The target is a bacterial DUF2187 family protein: EILIRREGTTMPEEQPTPPPPVEVGAIVKINAGEDKGEEAKVIAVYTNSVAVELNKMQKNGTLARTVLSHKEYSKK

The starting binder is a 126-residue nanobody: QVQLQESGGGLVAAGGSLRLSCAASGNTFSRYDFGWYRQAPGKERELVASISTGGRTLYADSVKGRFTISRDNAKNTVYLAMASLKPEDTAVYYCAAVKPLEGDIPMDLEGAYDYWGQGTQVTVSS

Predicted structure:
């Protein structure tokens, strides 16, 4: 990420961070990969992706997690 | 954009210690989550440790108690202190980074990371 100073360059300062495309806690539908068609809960939002928790119980009693690009899911 | 450069790798005897460094460019270092990954010949790249912007950490079971990840926001550097090294720790070690927008969960999923360093070789002799 490039920080561009107004007074020190010909370019403007970095724009404010855009709002996340989804919020933590949102339910999304997975559109790609082996989990296509499944619903998942967003647990973290990154610049280019989300981490989601699927409704698939693992042996140790925790739910499965995966990463989706912002193009690989849709909001419900 | 973030550029990452690892250093501190080398040859060390089993039982020895090394500290890896990952220098990150830019003045927004404190807003990034970081991870250390490693890849041994013929194996898939795997998580070693990760650290969130808030300082929360996650370790692979194979390194718990032996390795420590840390960050120094003033120096724009992430560290991996490795102790009690075993031949099985031999690998190229990579630093990785991603900028969280919401949530403070250190990521164990390789696909989350947008920026990767070139790697530094660690070789542990028996």

All structures and outcomes here are computed predictions, not laboratory measurements. Residues are numbered sequentially along each chain, not by an antibody scheme.

The nanobody sits mainly through CDR3, which lies along the target's Ile43 to Thr47 stretch and forms backbone hydrogen bonds with Val45 and Thr47. The binder's Val98, Pro100, Leu101 and Met107 gather around target Tyr46, which also hydrogen-bonds to Asp33 of CDR1. Farther along CDR3, Leu109 rests on the target's Arg65 to Val67, and Asp114 meets its Asn48.

Q: Binder Tyr32, in CDR1, has no consistent partner. Glu102, in CDR3, lies against target Glu23, Val24 and Val45, hydrogen-bonding to the backbone of both valines. Were the binder to carry Tyr32Arg and Glu102Thr, how would it fare?

A: Likely far worse than the starting design, which stays. The variant cannot be placed reliably on the target, so its contacts are unknown, and neither substitution can be singled out.

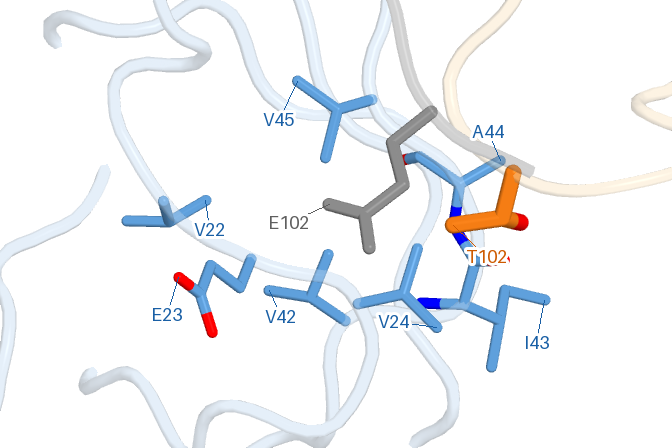
Glu102Thr near target Glu23, Val24 and Val45, with the old side chain gray, the new one orange and target residues blue. Each close-up shows one of several predicted models, with close polar atoms joined by dashes; the text goes by what most predictions agree on, which may be fewer bonds.

Q: Lys99, in CDR3, holds target Thr47 through backbone hydrogen bonds. What is the expected outcome of Lys99Tyr?

A: Binding likely improves, and this becomes the best design so far. The tyrosine keeps a backbone bond to Thr47 and leans on target Thr17, while binder Leu101 gains contact with target Pro18. The ring probably offers this proline-rich loop a broader surface than lysine did.

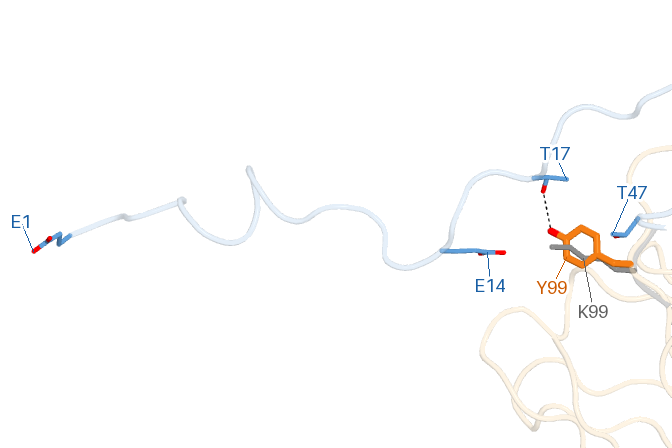
Lys99Tyr with target Thr17 and Thr47.

Q: Ile105, in CDR3, rests against target Ile43. What does Ile105Thr do to binding?

A: It is predicted to enhance binding, and is carried forward. The smaller, more polar threonine only grazes the target's Ile43 and Tyr46, so the contacts do not explain the gain.

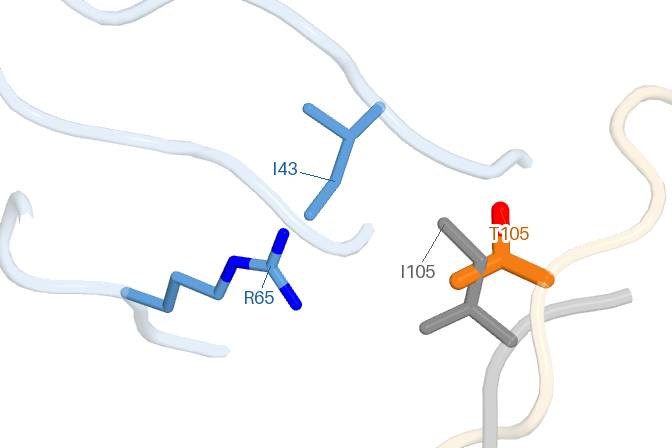
Ile105Thr with target Ile43 and Arg65.

Q: Thr28, in CDR1, makes no lasting contact with the target. How would a binder carrying Thr28Asn fare?

A: Likely on par with the best design so far, so Thr28 stays. The asparagine reaches target Glu14, but this peripheral contact seems to add little.

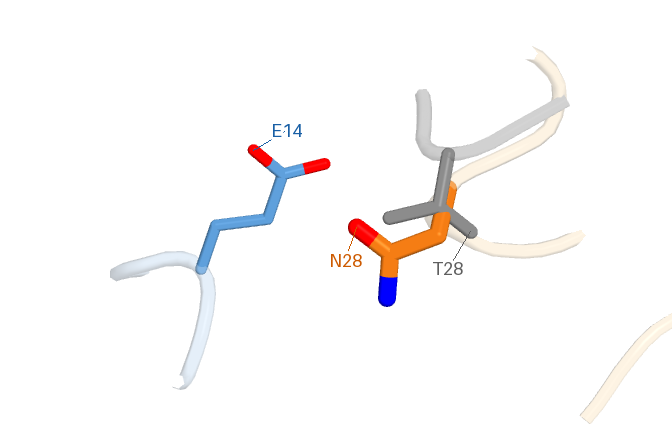
Thr28Asn with target Glu14.

Q: Leu101, in CDR3, nestles among the target's Pro18, Pro20, Val45, Tyr46 and Thr47, with a backbone bond to Val45. What outcome is expected from Leu101Asn?

A: Binding is likely much impaired, and the substitution is dropped. Asparagine keeps the Val45 bond, touches target Pro19 and bonds to the Thr47 backbone. However, the binder shifts, and its Tyr99 loses hydrogen bonds to target Thr17 and Thr47. A polar amide is probably a poor filler for this largely nonpolar site.

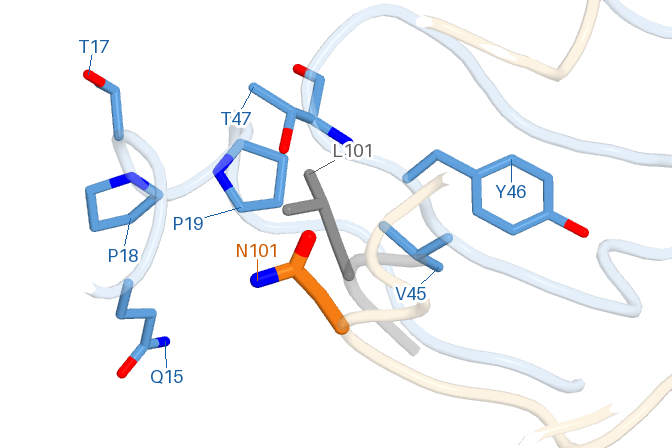
Leu101Asn with target Pro18, Pro19, Val45, Tyr46 and Thr47.

Q: Leu109, in CDR3, lies across target Arg65, Thr66 and Val67. How does Leu109Trp affect binding?

A: It is predicted to weaken binding greatly, so leucine remains. Tryptophan trades Thr66 for the target's Ile43 and Ala51, while binder Met107 loses its own contact with Ala51. The large ring may crowd out its neighbour.

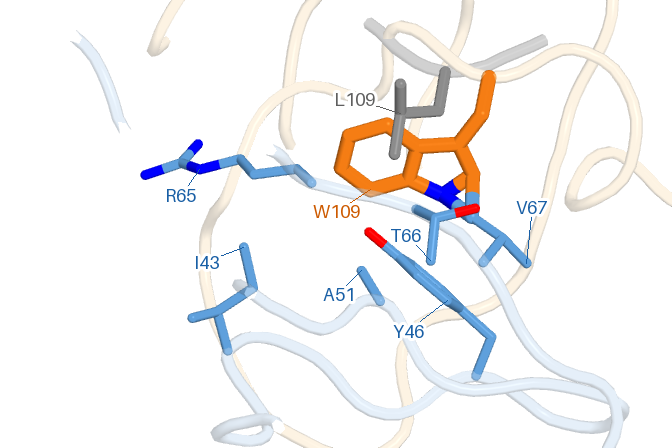
Leu109Trp with target Ile43, Ala51, Arg65, Thr66 and Val67.

Q: Tyr32, in CDR1, still has no regular target partner. Were the binder to carry Tyr32Asn, how would it compare?

A: Likely about level with the best design so far, which is unchanged. Asparagine finds no partner either, suggesting that the interface does not need an aromatic ring here.

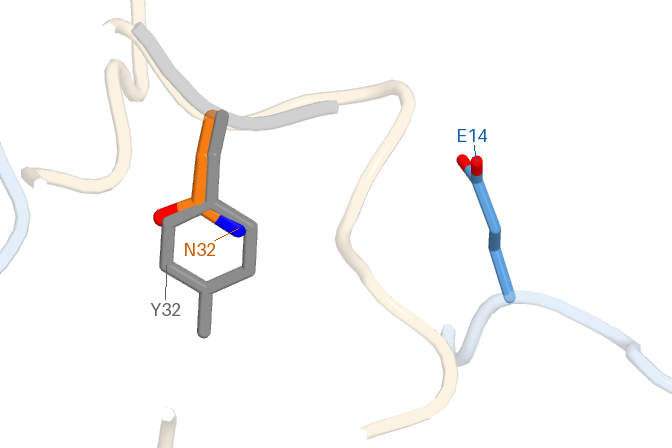
Tyr32Asn with target Glu14.

Q: Binder Tyr99 now touches and hydrogen-bonds to target Thr17, and its backbone bonds to Thr47. What is the expected result of Tyr99Gly?

A: Binding is likely far poorer, and tyrosine is retained. Glycine keeps the Thr47 bonds, but the Thr17 contact disappears and the binder sits differently. Backbone pairing alone appears insufficient, and glycine may also loosen CDR3.

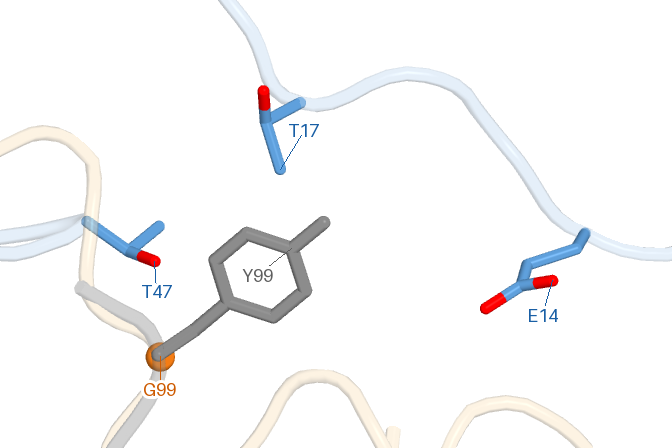
Tyr99Gly with target Thr17 and Thr47.

Q: In CDR3, Pro100 leans on target Tyr46, and Leu101 fills the site between the target's prolines and Val45 to Thr47. What do Pro100Asp and Leu101Ser together do to binding?

A: They are predicted to impair it, and neither is kept. Aspartate still touches Tyr46, but serine makes only hydrogen bonds to the Val45 backbone. The binder moves, Tyr99 loses its bond to target Thr17, and Glu102 its bond to target Val45. Losing leucine's nonpolar bulk is a plausible cause, though the aspartate's share is unknown.

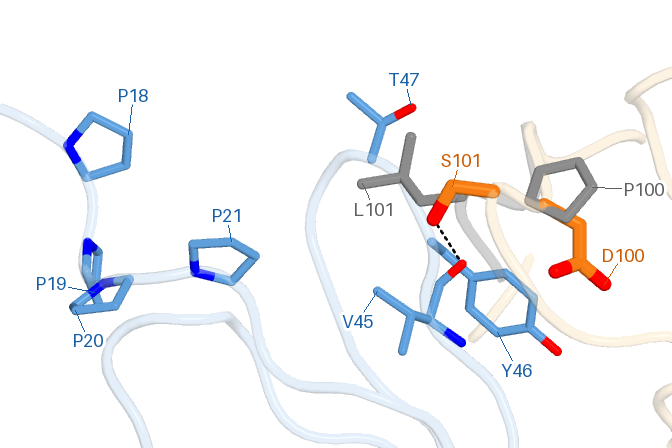
Leu101Ser and Pro100Asp with target Pro18, Pro20, Val45 and Tyr46.

Q: Ser52, in CDR2, has no stable target contact, while Pro100 rests on target Tyr46. How would the binder fare with Ser52Thr and Pro100Leu?

A: Likely better, and both substitutions enter the best design so far. Thr52 also lacks a partner, and Leu100 stays against Tyr46. Elsewhere, binder Met107 leaves Tyr46, while Tyr99 and Asp114 lose some contact with target Thr47 and Asn48, respectively. Leucine may suit the aromatic ring, but the contacts show no clear gain, and neither change is tested alone.

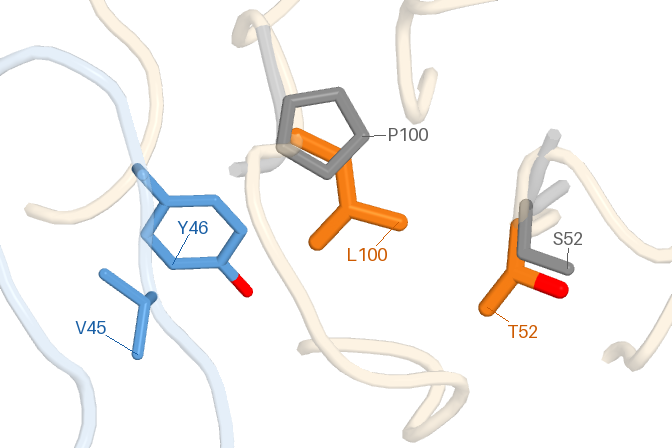
Pro100Leu and Ser52Thr with target Val45 and Tyr46.

Q: Binder Glu102 lies along target Glu23, Val24 and Val45, bonding to both valines' backbones. What outcome is expected from Glu102Met?

A: Binding is likely comparable, so glutamate stays. Methionine touches the same residues and keeps the Val45 bond, but not the one to Val24. Binder Leu101 regains target Pro18, while Tyr99 rests less on target Thr17. A long neutral side chain apparently serves as well as the charged one.

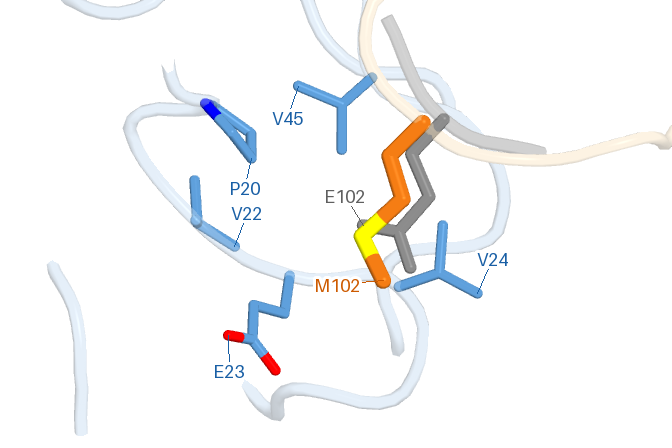
Glu102Met with target Glu23, Val24 and Val45.

Q: Gly103, in CDR3, just brushes target Val24 and Ile43. What does Gly103Ile do to binding?

A: It is predicted to impair binding severely, and is set aside. No dependable placement emerges for the variant. There may be no room for a side chain, or the loop may need a backbone shape that glycine adopts more easily.

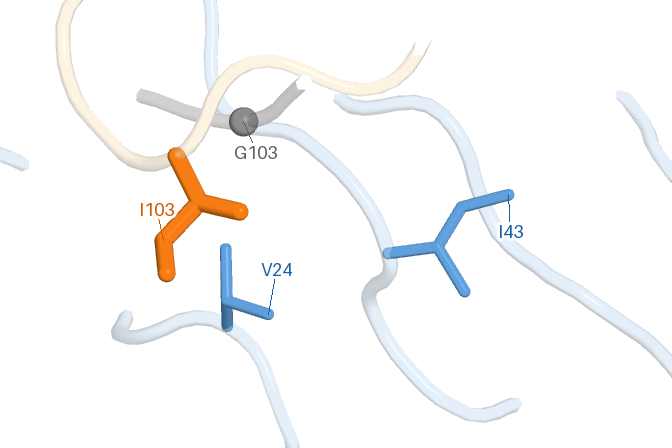
Gly103Ile with target Val24 and Ile43.

Q: Binder Leu101 currently touches target Pro20, Val45, Tyr46 and Thr47. Were it changed by Leu101Gly, how would the design fare?

A: Likely far worse, so Leu101 remains. Only its backbone bond to Val45 survives, and binder Tyr99 again loses its hydrogen bond to target Thr17. As the asparagine and serine rounds suggest, leucine may both fill the site and steady the neighbouring contacts.

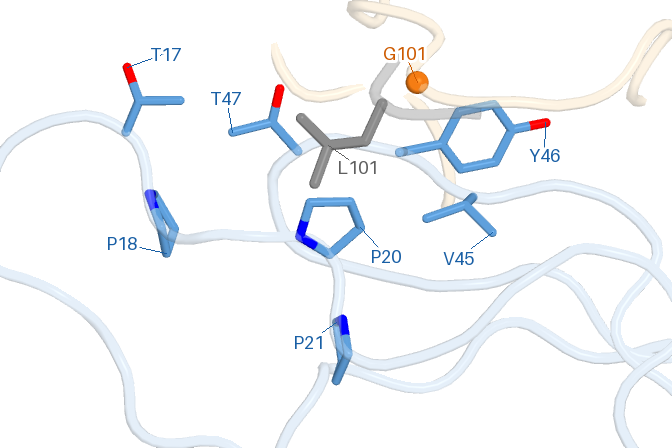
Leu101Gly with target Pro20, Val45, Tyr46 and Thr47.

Q: Asp33, in CDR1, now only skims target Tyr46, and Gly111, in CDR3, skims target Val67. What is expected from Asp33Tyr with Gly111Glu?

A: Binding is likely much weaker, and both are discarded. Tyr33 settles against Tyr46, while Glu111 still hardly reaches Val67. These contacts do not account for the loss, and either substitution could be responsible.

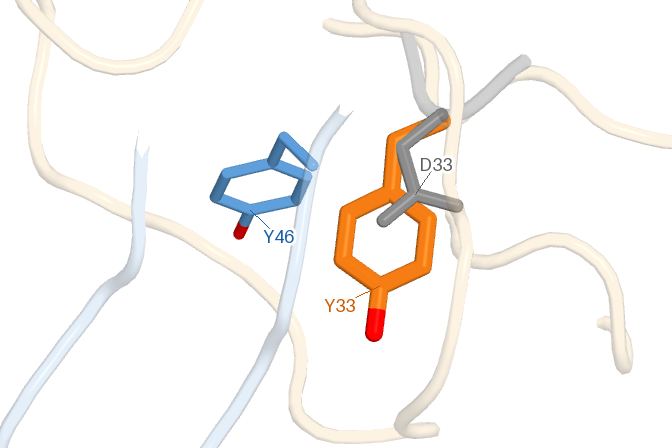
Asp33Tyr with target Tyr46.

Q: Binder Glu102 still touches target Glu23 and bonds to the backbones of Val24 and Val45. How does Glu102Leu affect binding?

A: Predicted binding is essentially unchanged, and the best design so far stands. Leucine gives up Val24, touches target Pro20, Glu23 and Val45, and keeps the Val45 backbone bond. As with methionine, nonpolar contact may make up for the lost hydrogen bond.

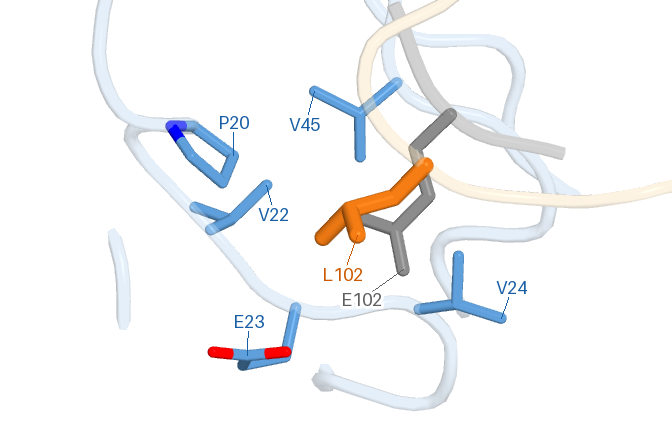
Glu102Leu with target Pro20, Glu23 and Val45.

Q: Asp114, near the end of CDR3, hydrogen-bonds to target Asn48. How would a binder carrying Asp114Ile fare?

A: Likely far worse, so aspartate is kept. The predictions give no trustworthy arrangement for this complex. Isoleucine's side chain cannot hydrogen-bond to the Asn48 amide, which may be the reason, though it could also disturb the base of the loop.

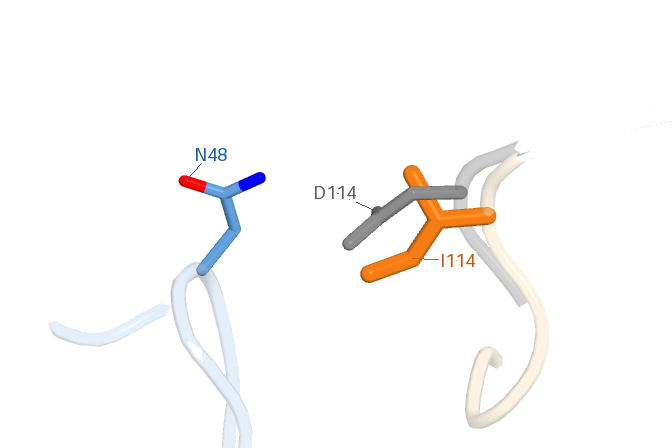
Asp114Ile with target Asn48.

Q: Binder Gly103 sits in faint contact with target Val24 and Ile43. What is the expected outcome of Gly103Gln?

A: Binding is likely much impaired, and glycine stays. Glutamine reaches target Ala44 and binder Leu101 picks up target Pro18, but Tyr99 loses its hydrogen bond to target Thr17. Since polar glutamine and nonpolar isoleucine both fare badly, size or backbone geometry probably matters more here than polarity.

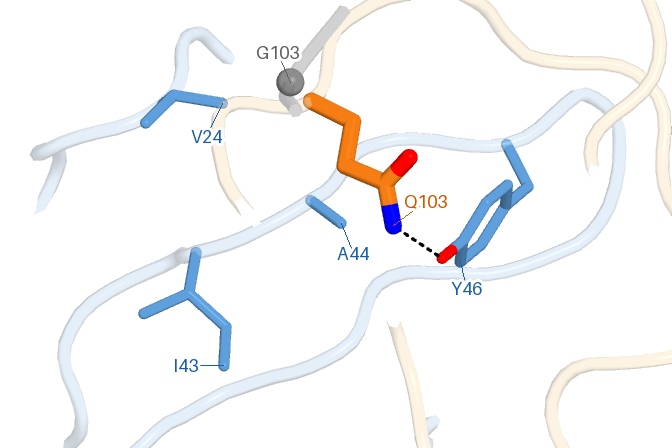
Gly103Gln with target Val24, Ile43 and Ala44.

The best design overall carries Ser52Thr, Lys99Tyr, Pro100Leu and Ile105Thr. Its interface is modelled with confidence, and it is predicted to bind far better than the starting nanobody.

Its sequence is: QVQLQESGGGLVAAGGSLRLSCAASGNTFSRYDFGWYRQAPGKERELVASITTGGRTLYADSVKGRFTISRDNAKNTVYLAMASLKPEDTAVYYCAAVYLLEGDTPMDLEGAYDYWGQGTQVTVSS

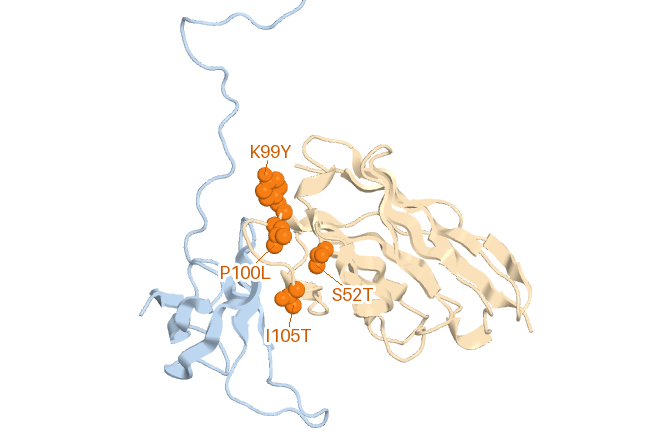
The final complex, with the target pale blue, the binder pale orange and side chains that differ from the start as orange spheres.

For this target, the predictions favor a CDR3 that pairs its backbone with the target's Val45 and Thr47 and surrounds Tyr46 with nonpolar side chains. In the binder, they favor leucine at 101 to fill the site beside target Pro20, tyrosine at 99 to reach Thr17, leucine at 109 over Arg65 to Val67, and a hydrogen-bonding aspartate at 114 facing Asn48. Position 103 does best as glycine. Threonine is preferred to isoleucine at 105 for unclear reasons, and Leu100 and Thr52 are supported only as a pair.

There is more freedom at binder position 102, where glutamate, methionine and leucine perform alike, and asparagine is tolerated at 28 and 32. The predictions argue against small or polar residues at 101, glycine at 99, bulk at 103, tryptophan at 109 and isoleucine at 114. They also disfavor Tyr32Arg with Glu102Thr, and Asp33Tyr with Gly111Glu, without showing which member of each pair is responsible.